Interviewer: The target is D-alanine--poly(phosphoribitol) ligase subunit 2 from Bacillota: MNTKEKIKGFLSKFIKITEINDTDNIFEKGLVNSLFAMNLVNFIETEFDISIDNMELDLDNFKDINSIVALVEKKLAMEETV

The starting antibody Fv, numbered sequentially along each chain, is: VH: QVQLVQSGAEVKKPGSSVKVSCKASGYTFTDYLIEWVRQAPGQGLEWMGIIDPYSGKTDYNQRFKGRVTITADESTSTAYMELSSLRSEDTAVYYCARSGMRITDPFDLWGQGTLVTVSS VL: DIVMTQTPLSLSVTPGQPASISCRSSQSLVDDLGNTVLHWYLQKPGQSPQLLIYEVSKRASGVPDRFSGSGSGTDFTLKISRVEAEDVGVYYCMQGLELPYTFGQGTKLEIK

In silico complex, binder last:
């Protein structure tokens, strides 16, 4: 599964029948609260084997699926320089 | 005032259909889901189905599949449940309830209930 | 379907005394993050159900602290530390983990 599919798959486990569009603001729709956001970060770090800095924990990076995917892919590209 | 107000009681003949309305007020209708639950006289609660009023997506208890249709009208903040091919055992109070979108969210607001009597 | 079983089905309590209601599920109600999707509702005579406790132990807004919930996995308990006249009604547990959502049979609480 690609990055987007993995993130959508995680979110869908904890949501009733609501569809999540890639550009939906997941905090404004009530899909994610601050406590759940910590679980999402942990999922991302574990699933993709990356580390998200405290400076990167902001709403612009986590507001929707596209933003989260962009952050993850940026972090994965940085780690390929090994 | 946050509330769900349902349509009035109905008396129906076997074989007919009934459509119960559930009007939401005091909150953003499309931010929550609407659940439908019924209660036969002197009996417990039975979940019928769910709708996301934003997308129109639904899911149903299989015991009602083919007889229940749940819809929502965004413009009037109103959900509807239609039960067809009515039988005497469909005599019950029908409730709508609001729930949040997460799997952990309970039914935190209930309508007043609508008595549907199916008389032979 | 997840079967929810309540005991007792009827309970008669002297005012000021405690009450305890058991709810058991046919399978675990724990999601992949460790949340337990078990809720309690109270239906007072002639009224709609109302949310009492959610996620096992969290009290809904306006619910007195004499109501408490506990349990894990498949075994849950609702306790009322001191029953009052306004507590009469039918108590239902509900699982919200998977469709179809299912309720216990209900426990009717009466005052002796």
């Amino acid at each position: 599964m690609n990055t987007k599919e993995k993130i959508k798959g995680f979110l869908s486990k904890f949501i009733k029948i609501t569809e999540i569009n890639d550009t939906d603001n997941i905090f404004e729709k009530g899909l994610v609260n601050s406590l759940f956001a910590m679980n999402l970060v942990n999922f991302i770090e574990t699933e993709f084997d990356i580390s998200i800095d405290n400076m990167e924990l902001d709403l612009d990076n986590f507001k929707d699926i596209n933003s989260i995917v962009a952050l993850v892919e940026k972090k994965l590209a940085m780690e390929e320089t090994v | 005032q946050v509330q769900l107000v349902q349509s009035g009681a109905e008396v129906k003949k076997p074989g007919s259909s009934v459509k119960v309305s559930c009007k939401a007020s005091g909150y953003t209708f499309t931010d929550y889901l609407i659940e439908w639950v019924r209660q036969a006289p002197g009996q417990g609660l039975e979940w019928m189905g769910i709708i996301d009023p934003y997308s129109g997506k639904t899911d149903y208890n299989q015991r009602f599949k083919g007889r229940v249709t749940i819809t929502a009208d965004e413009s009037t903040s109103t959900a509807y449940m239609e039960l067809s091919s009515l039988r005497s055992e469909d005599t019950a109070v029908y409730y709508c309830a609001r729930s949040g979108m997460r799997i952990t969210d309970p039914f935190d607001l209930w309508g007043q209930g609508t008595l549907v009597t199916v008389s032979s | 379907d997840i079967v929810m079983t309540q005991t007792p089905l009827s309970l008669s309590v002297t005012p000021g005394q405690p009450a305890s209601i058991s709810c058991r599920s046919s399978q675990s109600l724990v999601d992949d993050l460790g949340n337990t999707v078990l809720h309690w509702y109270l239906q007072k005579p002639g009224q709609s159900p109302q949310l009492l406790i959610y996620e096992v132990s969290k009290r809904a807004s306006g619910v007195p602290d004499r109501f408490s919930g506990s349990g894990s996995g498949t075994d849950f308990t609702l306790k009322i530390s001191r029953v009052e006249a306004e507590d009469v009604g039918v108590y239902y547990c509900m699982q919200g983990l998977e469709l179809p959502y299912t309720f216990g049979q209900g426990t009717k609480l009466e005052i002796k």

Designer: All structures and binding effects here are computed estimates, untested by experiment.

Interviewer: VH Lys57, in CDR-H2, rests against target Ile17 and Glu19. Would ordering VH p.Lys57Thr give me a better binder?

Designer: No, an equivalent one is predicted, so the starting design stays as the incumbent, our best so far. Threonine keeps only the Ile17 contact, suggesting that lysine gains little from its acidic neighbour.

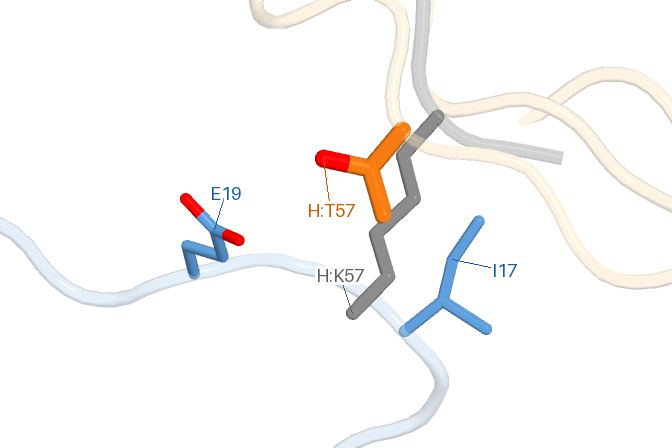
VH p.Lys57Thr is shown with the old side chain gray, the new one orange, and target Ile17 and Glu19 blue. These views use one predicted model apiece and draw its polar contacts as dashes; the discussion ignores those that don't recur across predictions.

Interviewer: VH Ile103, in CDR-H3, touches target Phe14, and their backbones share a hydrogen bond. What is the expected affinity change for VH p.Ile103Leu?

Designer: None to speak of, and the incumbent stays. Leucine preserves both interactions, probably because it matches isoleucine in size and hydrophobicity.

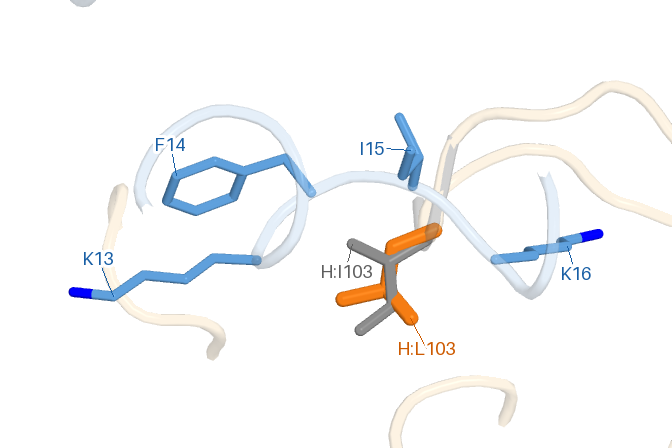
VH p.Ile103Leu appears beside target Lys13, Phe14, Ile15 and Lys16.

Interviewer: VL Leu33, in CDR-L1, sits against target Phe10, Phe14, Phe36 and Asn39. Tell me if VL p.Leu33His compromises binding.

Designer: Yes, predicted binding is compromised, so leucine stays. Histidine loses Phe36 and Asn39, while VL Asp32 loses target Phe14. A polar ring seems poorly suited to this largely hydrophobic patch.

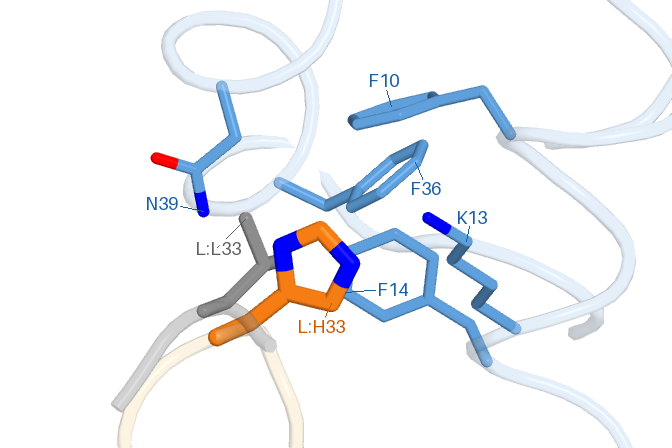
VL p.Leu33His is shown with target Phe10, Phe14, Phe36 and Asn39.

Interviewer: VH Arg102, in CDR-H3, contacts target Leu31, and VL Asp31, in CDR-L1, contacts target Phe14. Would VH p.Arg102Pro/VL p.Asp31Asn give me a better binder?

Designer: No, a far worse one is predicted, and neither edit is kept. Proline only grazes target Phe14 through Lys16, and asparagine makes no stable contact. VH Lys57 also loses target Ile17, and VH Met101 loses target Leu31. Proline may distort the loop by restricting its backbone, but the two edits' effects can't be separated.

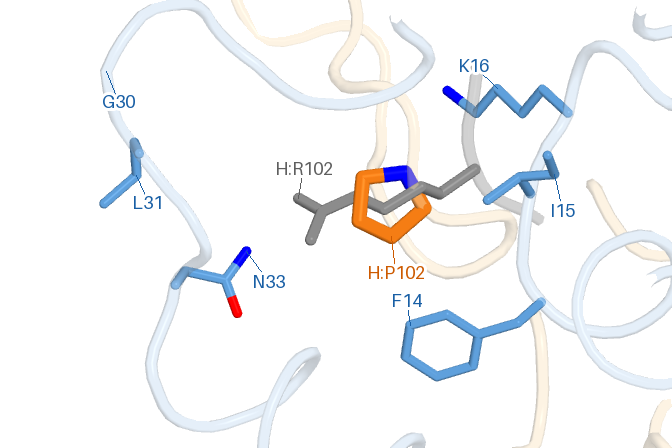
VH p.Arg102Pro appears with target Phe14, Ile15, Lys16 and Leu31.

Interviewer: VH Ser99, in CDR-H3, hydrogen-bonds to target Lys16. What affinity change is expected for VH p.Ser99Glu?

Designer: A large predicted decrease, so serine stays. The variant has no reliably modelled pose, leaving no contacts to interpret. Although glutamate complements lysine's charge, target Lys16 already pairs with VH Glu35, and another long acidic side chain might crowd that site.

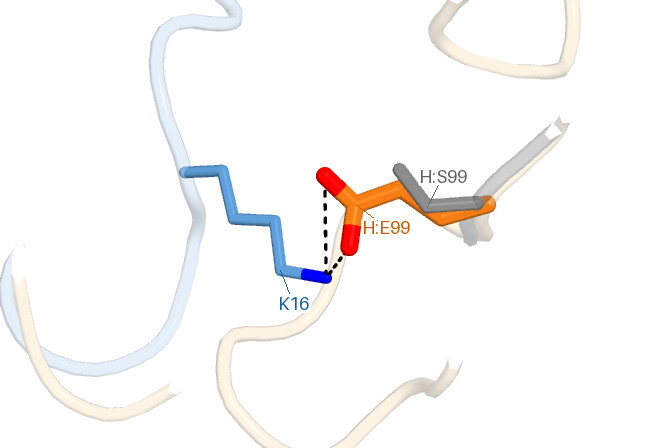
VH p.Ser99Glu is shown beside target Lys16.

Interviewer: Back at VH Arg102, which lies against target Leu31, does VH p.Arg102Phe compromise binding?

Designer: Yes, modelled binding weakens, and arginine stays. The ring exchanges Leu31 for target Ile15, Gly30 and Phe36. That packing apparently doesn't replace what the flexible, charged arginine provides.

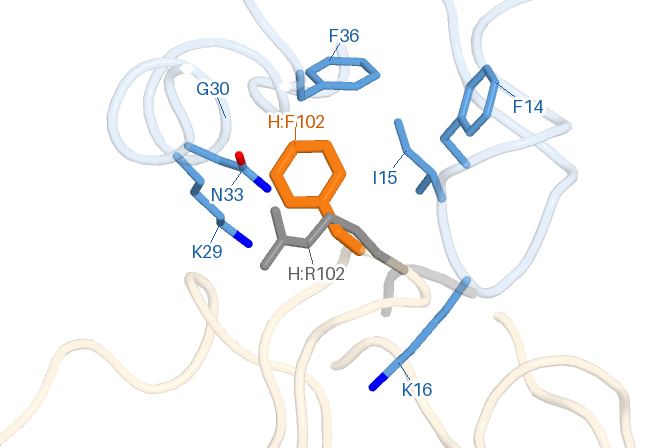
VH p.Arg102Phe appears with target Ile15, Gly30 and Phe36.

Interviewer: VH Lys57 still meets target Ile17 and Glu19. Would ordering VH p.Lys57Leu improve on the incumbent?

Designer: No, predicted binding is equivalent, so lysine remains. Leucine keeps only Glu19, where threonine keeps only Ile17. Neither contact looks essential.

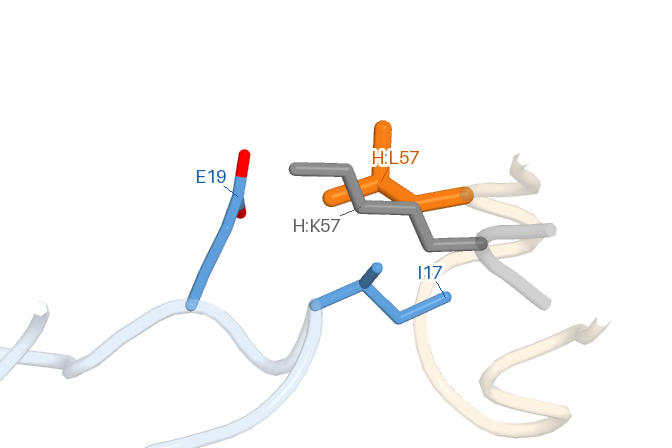
VH p.Lys57Leu is shown beside target Ile17 and Glu19.

Interviewer: VH Ile103 has its packing and backbone bond with target Phe14, while VL Tyr101, in CDR-L3, just brushes target Lys16. What is the expected affinity change for VH p.Ile103Phe/VL p.Tyr101Phe?

Designer: An increase is predicted, making this variant the incumbent. VH Phe103 keeps both interactions and extends across target Ile15 and Lys16. VL Phe101, lacking tyrosine's hydroxyl, settles against that same lysine, while VH Lys57 loses target Ile17. Fuller packing around the lysine's hydrocarbon stem may explain the gain, though neither edit can take sole credit.

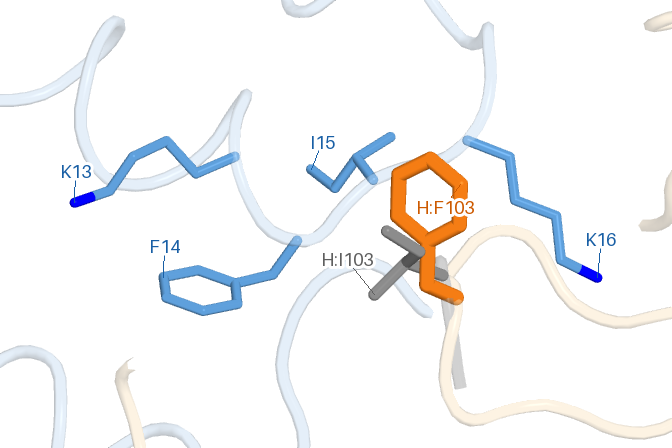
VH p.Ile103Phe appears with target Lys13, Phe14, Ile15 and Lys16.

Interviewer: VH Arg102 now only skims target Phe14 through Lys16 and Gly30 through Asn33, while VH Phe103 covers the first stretch. Tell me if VH p.Arg102Leu/p.Phe103Lys compromises binding.

Designer: No, predicted binding is intact but no better, so the incumbent holds. Leucine meets target Val32 and Phe36. Lysine keeps the ring's contacts and adds target Lys13, bonding to its backbone. Target Thr18 trades VH Asp52 and Met101 for VH Asp59, and VL Leu33 loses target Phe10. Gains and losses may cancel.

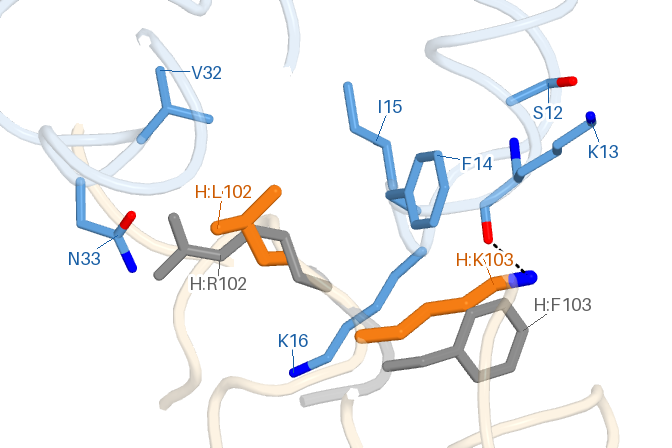
VH p.Arg102Leu/p.Phe103Lys is shown with target Lys13, Phe14, Lys16 and Val32.

Interviewer: VH Met101, in CDR-H3, touches target Thr18 and Leu31 and bonds backbone to backbone with target Lys16. Would VH p.Met101Val give me a better binder?

Designer: Yes, a better one is predicted, and it becomes the incumbent. Valine retains those interactions and adds target Gly30. Its short, branched side chain may fit more snugly and help steady the bonded backbone.

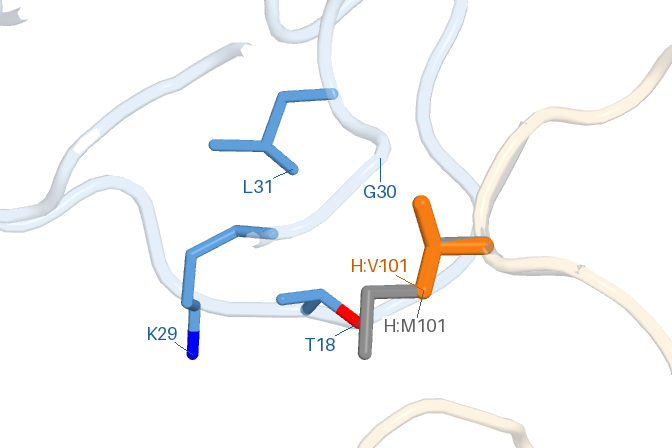
VH p.Met101Val appears beside target Thr18, Lys29, Gly30 and Leu31.

Interviewer: VL Leu33 contacts target Phe10, Phe14, Phe36 and Asn39. What affinity change should I expect from VL p.Leu33Val?

Designer: A computed increase, so valine is carried forward. It reaches the same residues, and VH Arg102 now rests on target Leu31. The smaller side chain may let the loops seat better while preserving hydrophobic contact.

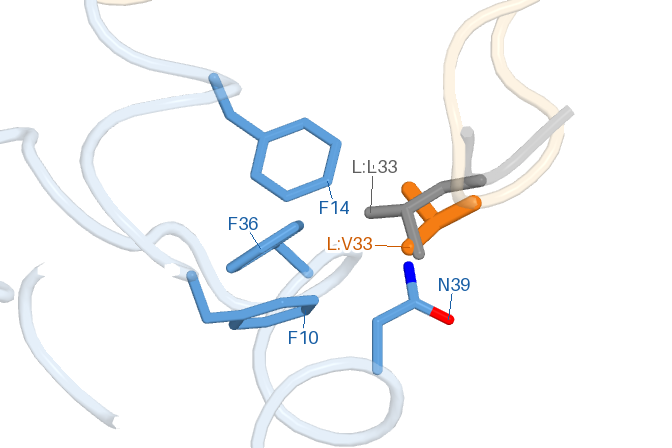
VL p.Leu33Val is shown with target Phe10, Phe14, Phe36 and Asn39.

Interviewer: With VL Val33 now on that patch, does VL p.Val33Phe compromise binding?

Designer: Yes, severely in the prediction, so valine stays. The ring gains target Lys13 but loses Phe36. VH Val101 loses target Gly30, and VH Arg102 shifts to target Phe14, giving up its packing and hydrogen bond with target Leu31. The added bulk appears to disturb CDR-H3's fit too.

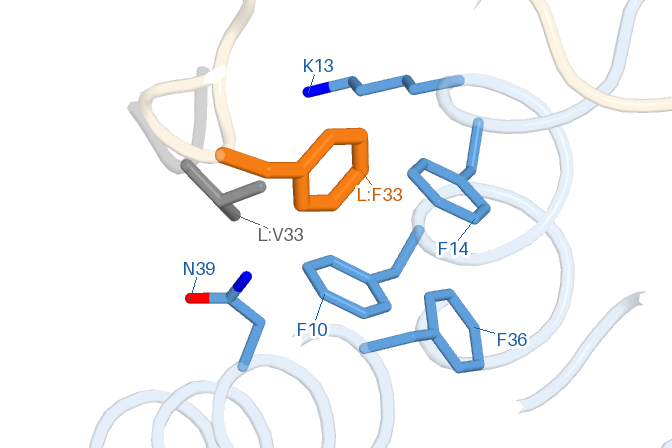
VL p.Val33Phe appears with target Phe10, Lys13, Phe14, Phe36 and Asn39.

Interviewer: Starting again from VL Val33 among the target's phenylalanines, would ordering VL p.Val33Tyr give me a better binder?

Designer: No, a much worse one is predicted, and the incumbent stands. Tyrosine hydrogen-bonds to the target Phe10 backbone and gains Lys13, but loses Asn39. VH Val101 again loses target Gly30, while VH Arg102 loses its bond to target Leu31 and contact with target Phe36. A new hydrogen bond seemingly can't pay for an oversized ring.

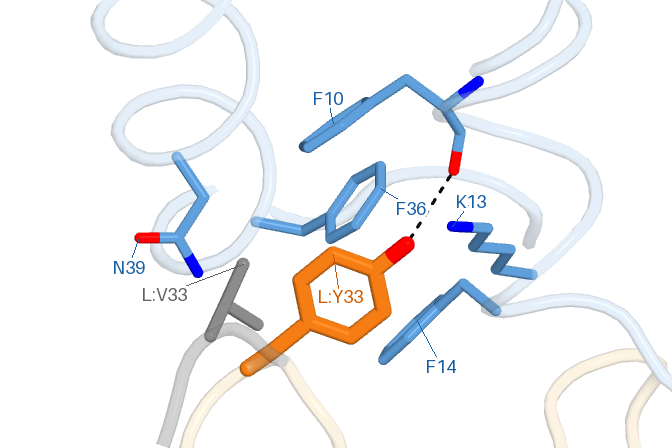
VL p.Val33Tyr is shown with target Phe10, Lys13, Phe14, Phe36 and Asn39.

Interviewer: In the incumbent, VH Arg102 touches target Leu31 and Phe36 and hydrogen-bonds to the Leu31 backbone. What is the expected affinity change for VH p.Arg102Gln?

Designer: A decrease is predicted, so arginine stays. Glutamine keeps the bond without the packing, and VL Val33 also loses target Phe36. Arginine's length probably matters alongside its hydrogen bonding.

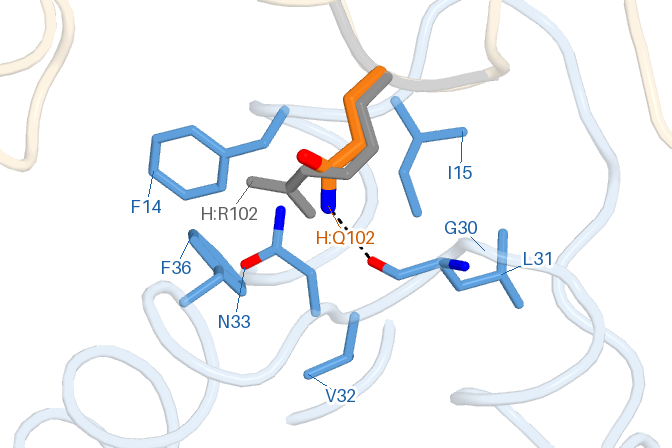
VH p.Arg102Gln appears beside target Gly30, Leu31 and Phe36.

Interviewer: VH Phe103 covers target Phe14, Ile15 and Lys16. Tell me if VH p.Phe103Lys alone compromises binding.

Designer: Yes, modelled binding suffers, and phenylalanine stays. Lysine keeps those contacts and adds packing and a hydrogen bond at target Lys13, so contacts don't explain the loss. Placing positive charge near two target lysines may be costly. The earlier neutral result includes VH p.Arg102Leu and starts from a different incumbent, and either could matter.

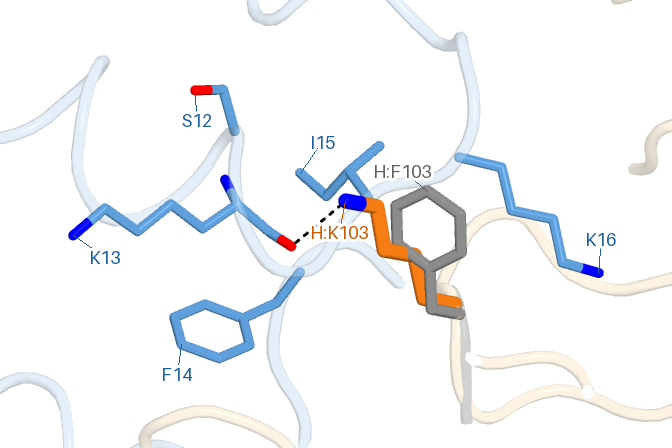
VH p.Phe103Lys is shown with target Lys13, Phe14, Ile15 and Lys16.

Interviewer: VH Tyr54, in CDR-H2, scarcely reaches target Lys29. Would VH p.Tyr54Phe give me a better binder?

Designer: No, an equivalent one is predicted, so tyrosine remains. Phenylalanine is just as peripheral, suggesting that the hydroxyl contributes little.

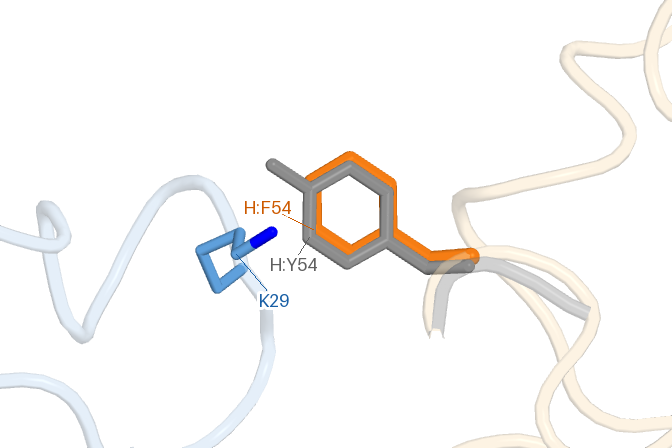
VH p.Tyr54Phe appears beside target Lys29.

Interviewer: VH Arg102 engages target Leu31 and Phe36, and VH Phe103 spans target Phe14 through Lys16. What affinity change is expected for VH p.Arg102Phe/p.Phe103Arg?

Designer: A large computed decrease, so the swap is dropped. VH Phe102 meets target Phe14, Ile15, Gly30, Asn33 and Phe36. VH Arg103 keeps the backbone bond but packs against only target Lys16. VH Thr30 and Tyr54 gain contacts, while VH Asp52 and Val101 both lose target Thr18. The interface seems to shift unfavourably, though the cost can't be assigned to one edit.

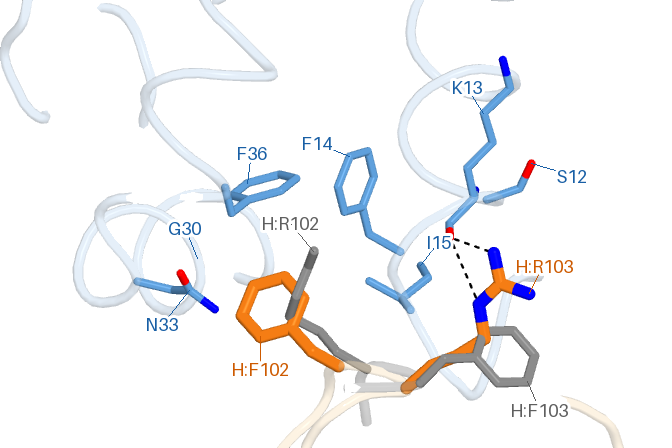
VH p.Arg102Phe/p.Phe103Arg is shown with target Phe14, Ile15, Gly30, Asn33 and Phe36.

Interviewer: VL Val33 rests against target Phe10, Phe14, Phe36 and Asn39. Does VL p.Val33Glu compromise binding?

Designer: Yes, predicted binding weakens, and valine stays. Glutamate hydrogen-bonds to Asn39 but loses Phe10, and VH Arg102 loses its packing against target Leu31. Pulling a charge out of water into this patch likely costs more than the bond returns.

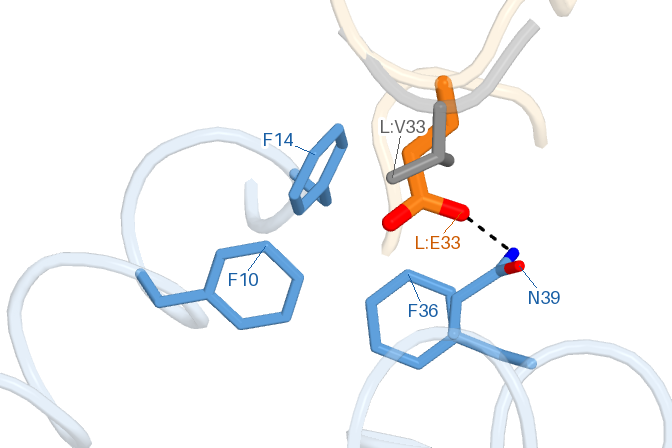
VL p.Val33Glu appears with target Phe10, Phe14, Phe36 and Asn39.

Interviewer: Which design is best overall?

Designer: The incumbent carrying VH p.Met101Val/p.Ile103Phe and VL p.Leu33Val/p.Tyr101Phe. It is predicted to bind far better than the start, with a confidently modelled interface. Its sequence is: VH: QVQLVQSGAEVKKPGSSVKVSCKASGYTFTDYLIEWVRQAPGQGLEWMGIIDPYSGKTDYNQRFKGRVTITADESTSTAYMELSSLRSEDTAVYYCARSGVRFTDPFDLWGQGTLVTVSS VL: DIVMTQTPLSLSVTPGQPASISCRSSQSLVDDVGNTVLHWYLQKPGQSPQLLIYEVSKRASGVPDRFSGSGSGTDFTLKISRVEAEDVGVYYCMQGLELPFTFGQGTKLEIK

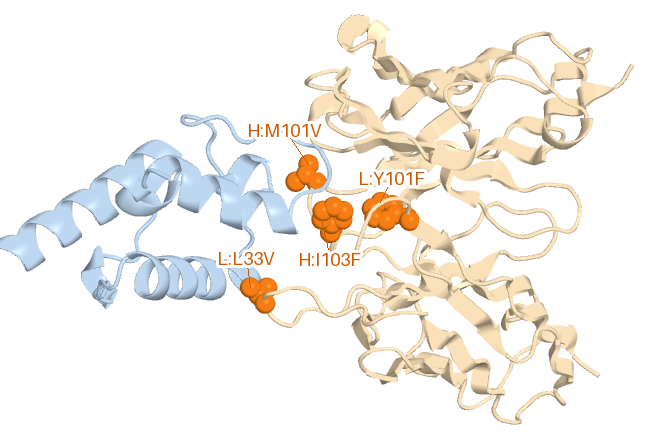
The final complex shows the target in pale blue, the binder in pale orange and the changed side chains as orange spheres.

Interviewer: What does this target want from a binder?

Designer: The predictions favour enclosing target Lys16, with a salt bridge from VH Glu35, hydrogen bonds from a small VH Ser99 and the CDR-H3 backbone, and hydrophobic packing from VH Leu33 and Ile50. Phenylalanines at VH 103 and VL 101, favoured as a pair, add to that packing. Nearby, VH Asp52 hydrogen-bonds to target Thr18.

They also favour compact hydrophobic side chains: valine at VL 33 against target Phe10, Phe14 and Phe36, and valine at VH 101 against target Thr18, Gly30 and Leu31. At VH 102, arginine offers both reach and a hydrogen bond. VH 54 and 57 seem indifferent to the edits tried.

The predictions argue against rings or a negative charge at VL 33, glutamate at VH 99, phenylalanine or glutamine at VH 102, and lysine alone at VH 103. Extra contacts are no guarantee of better predicted binding, especially when they displace those of neighbouring loops.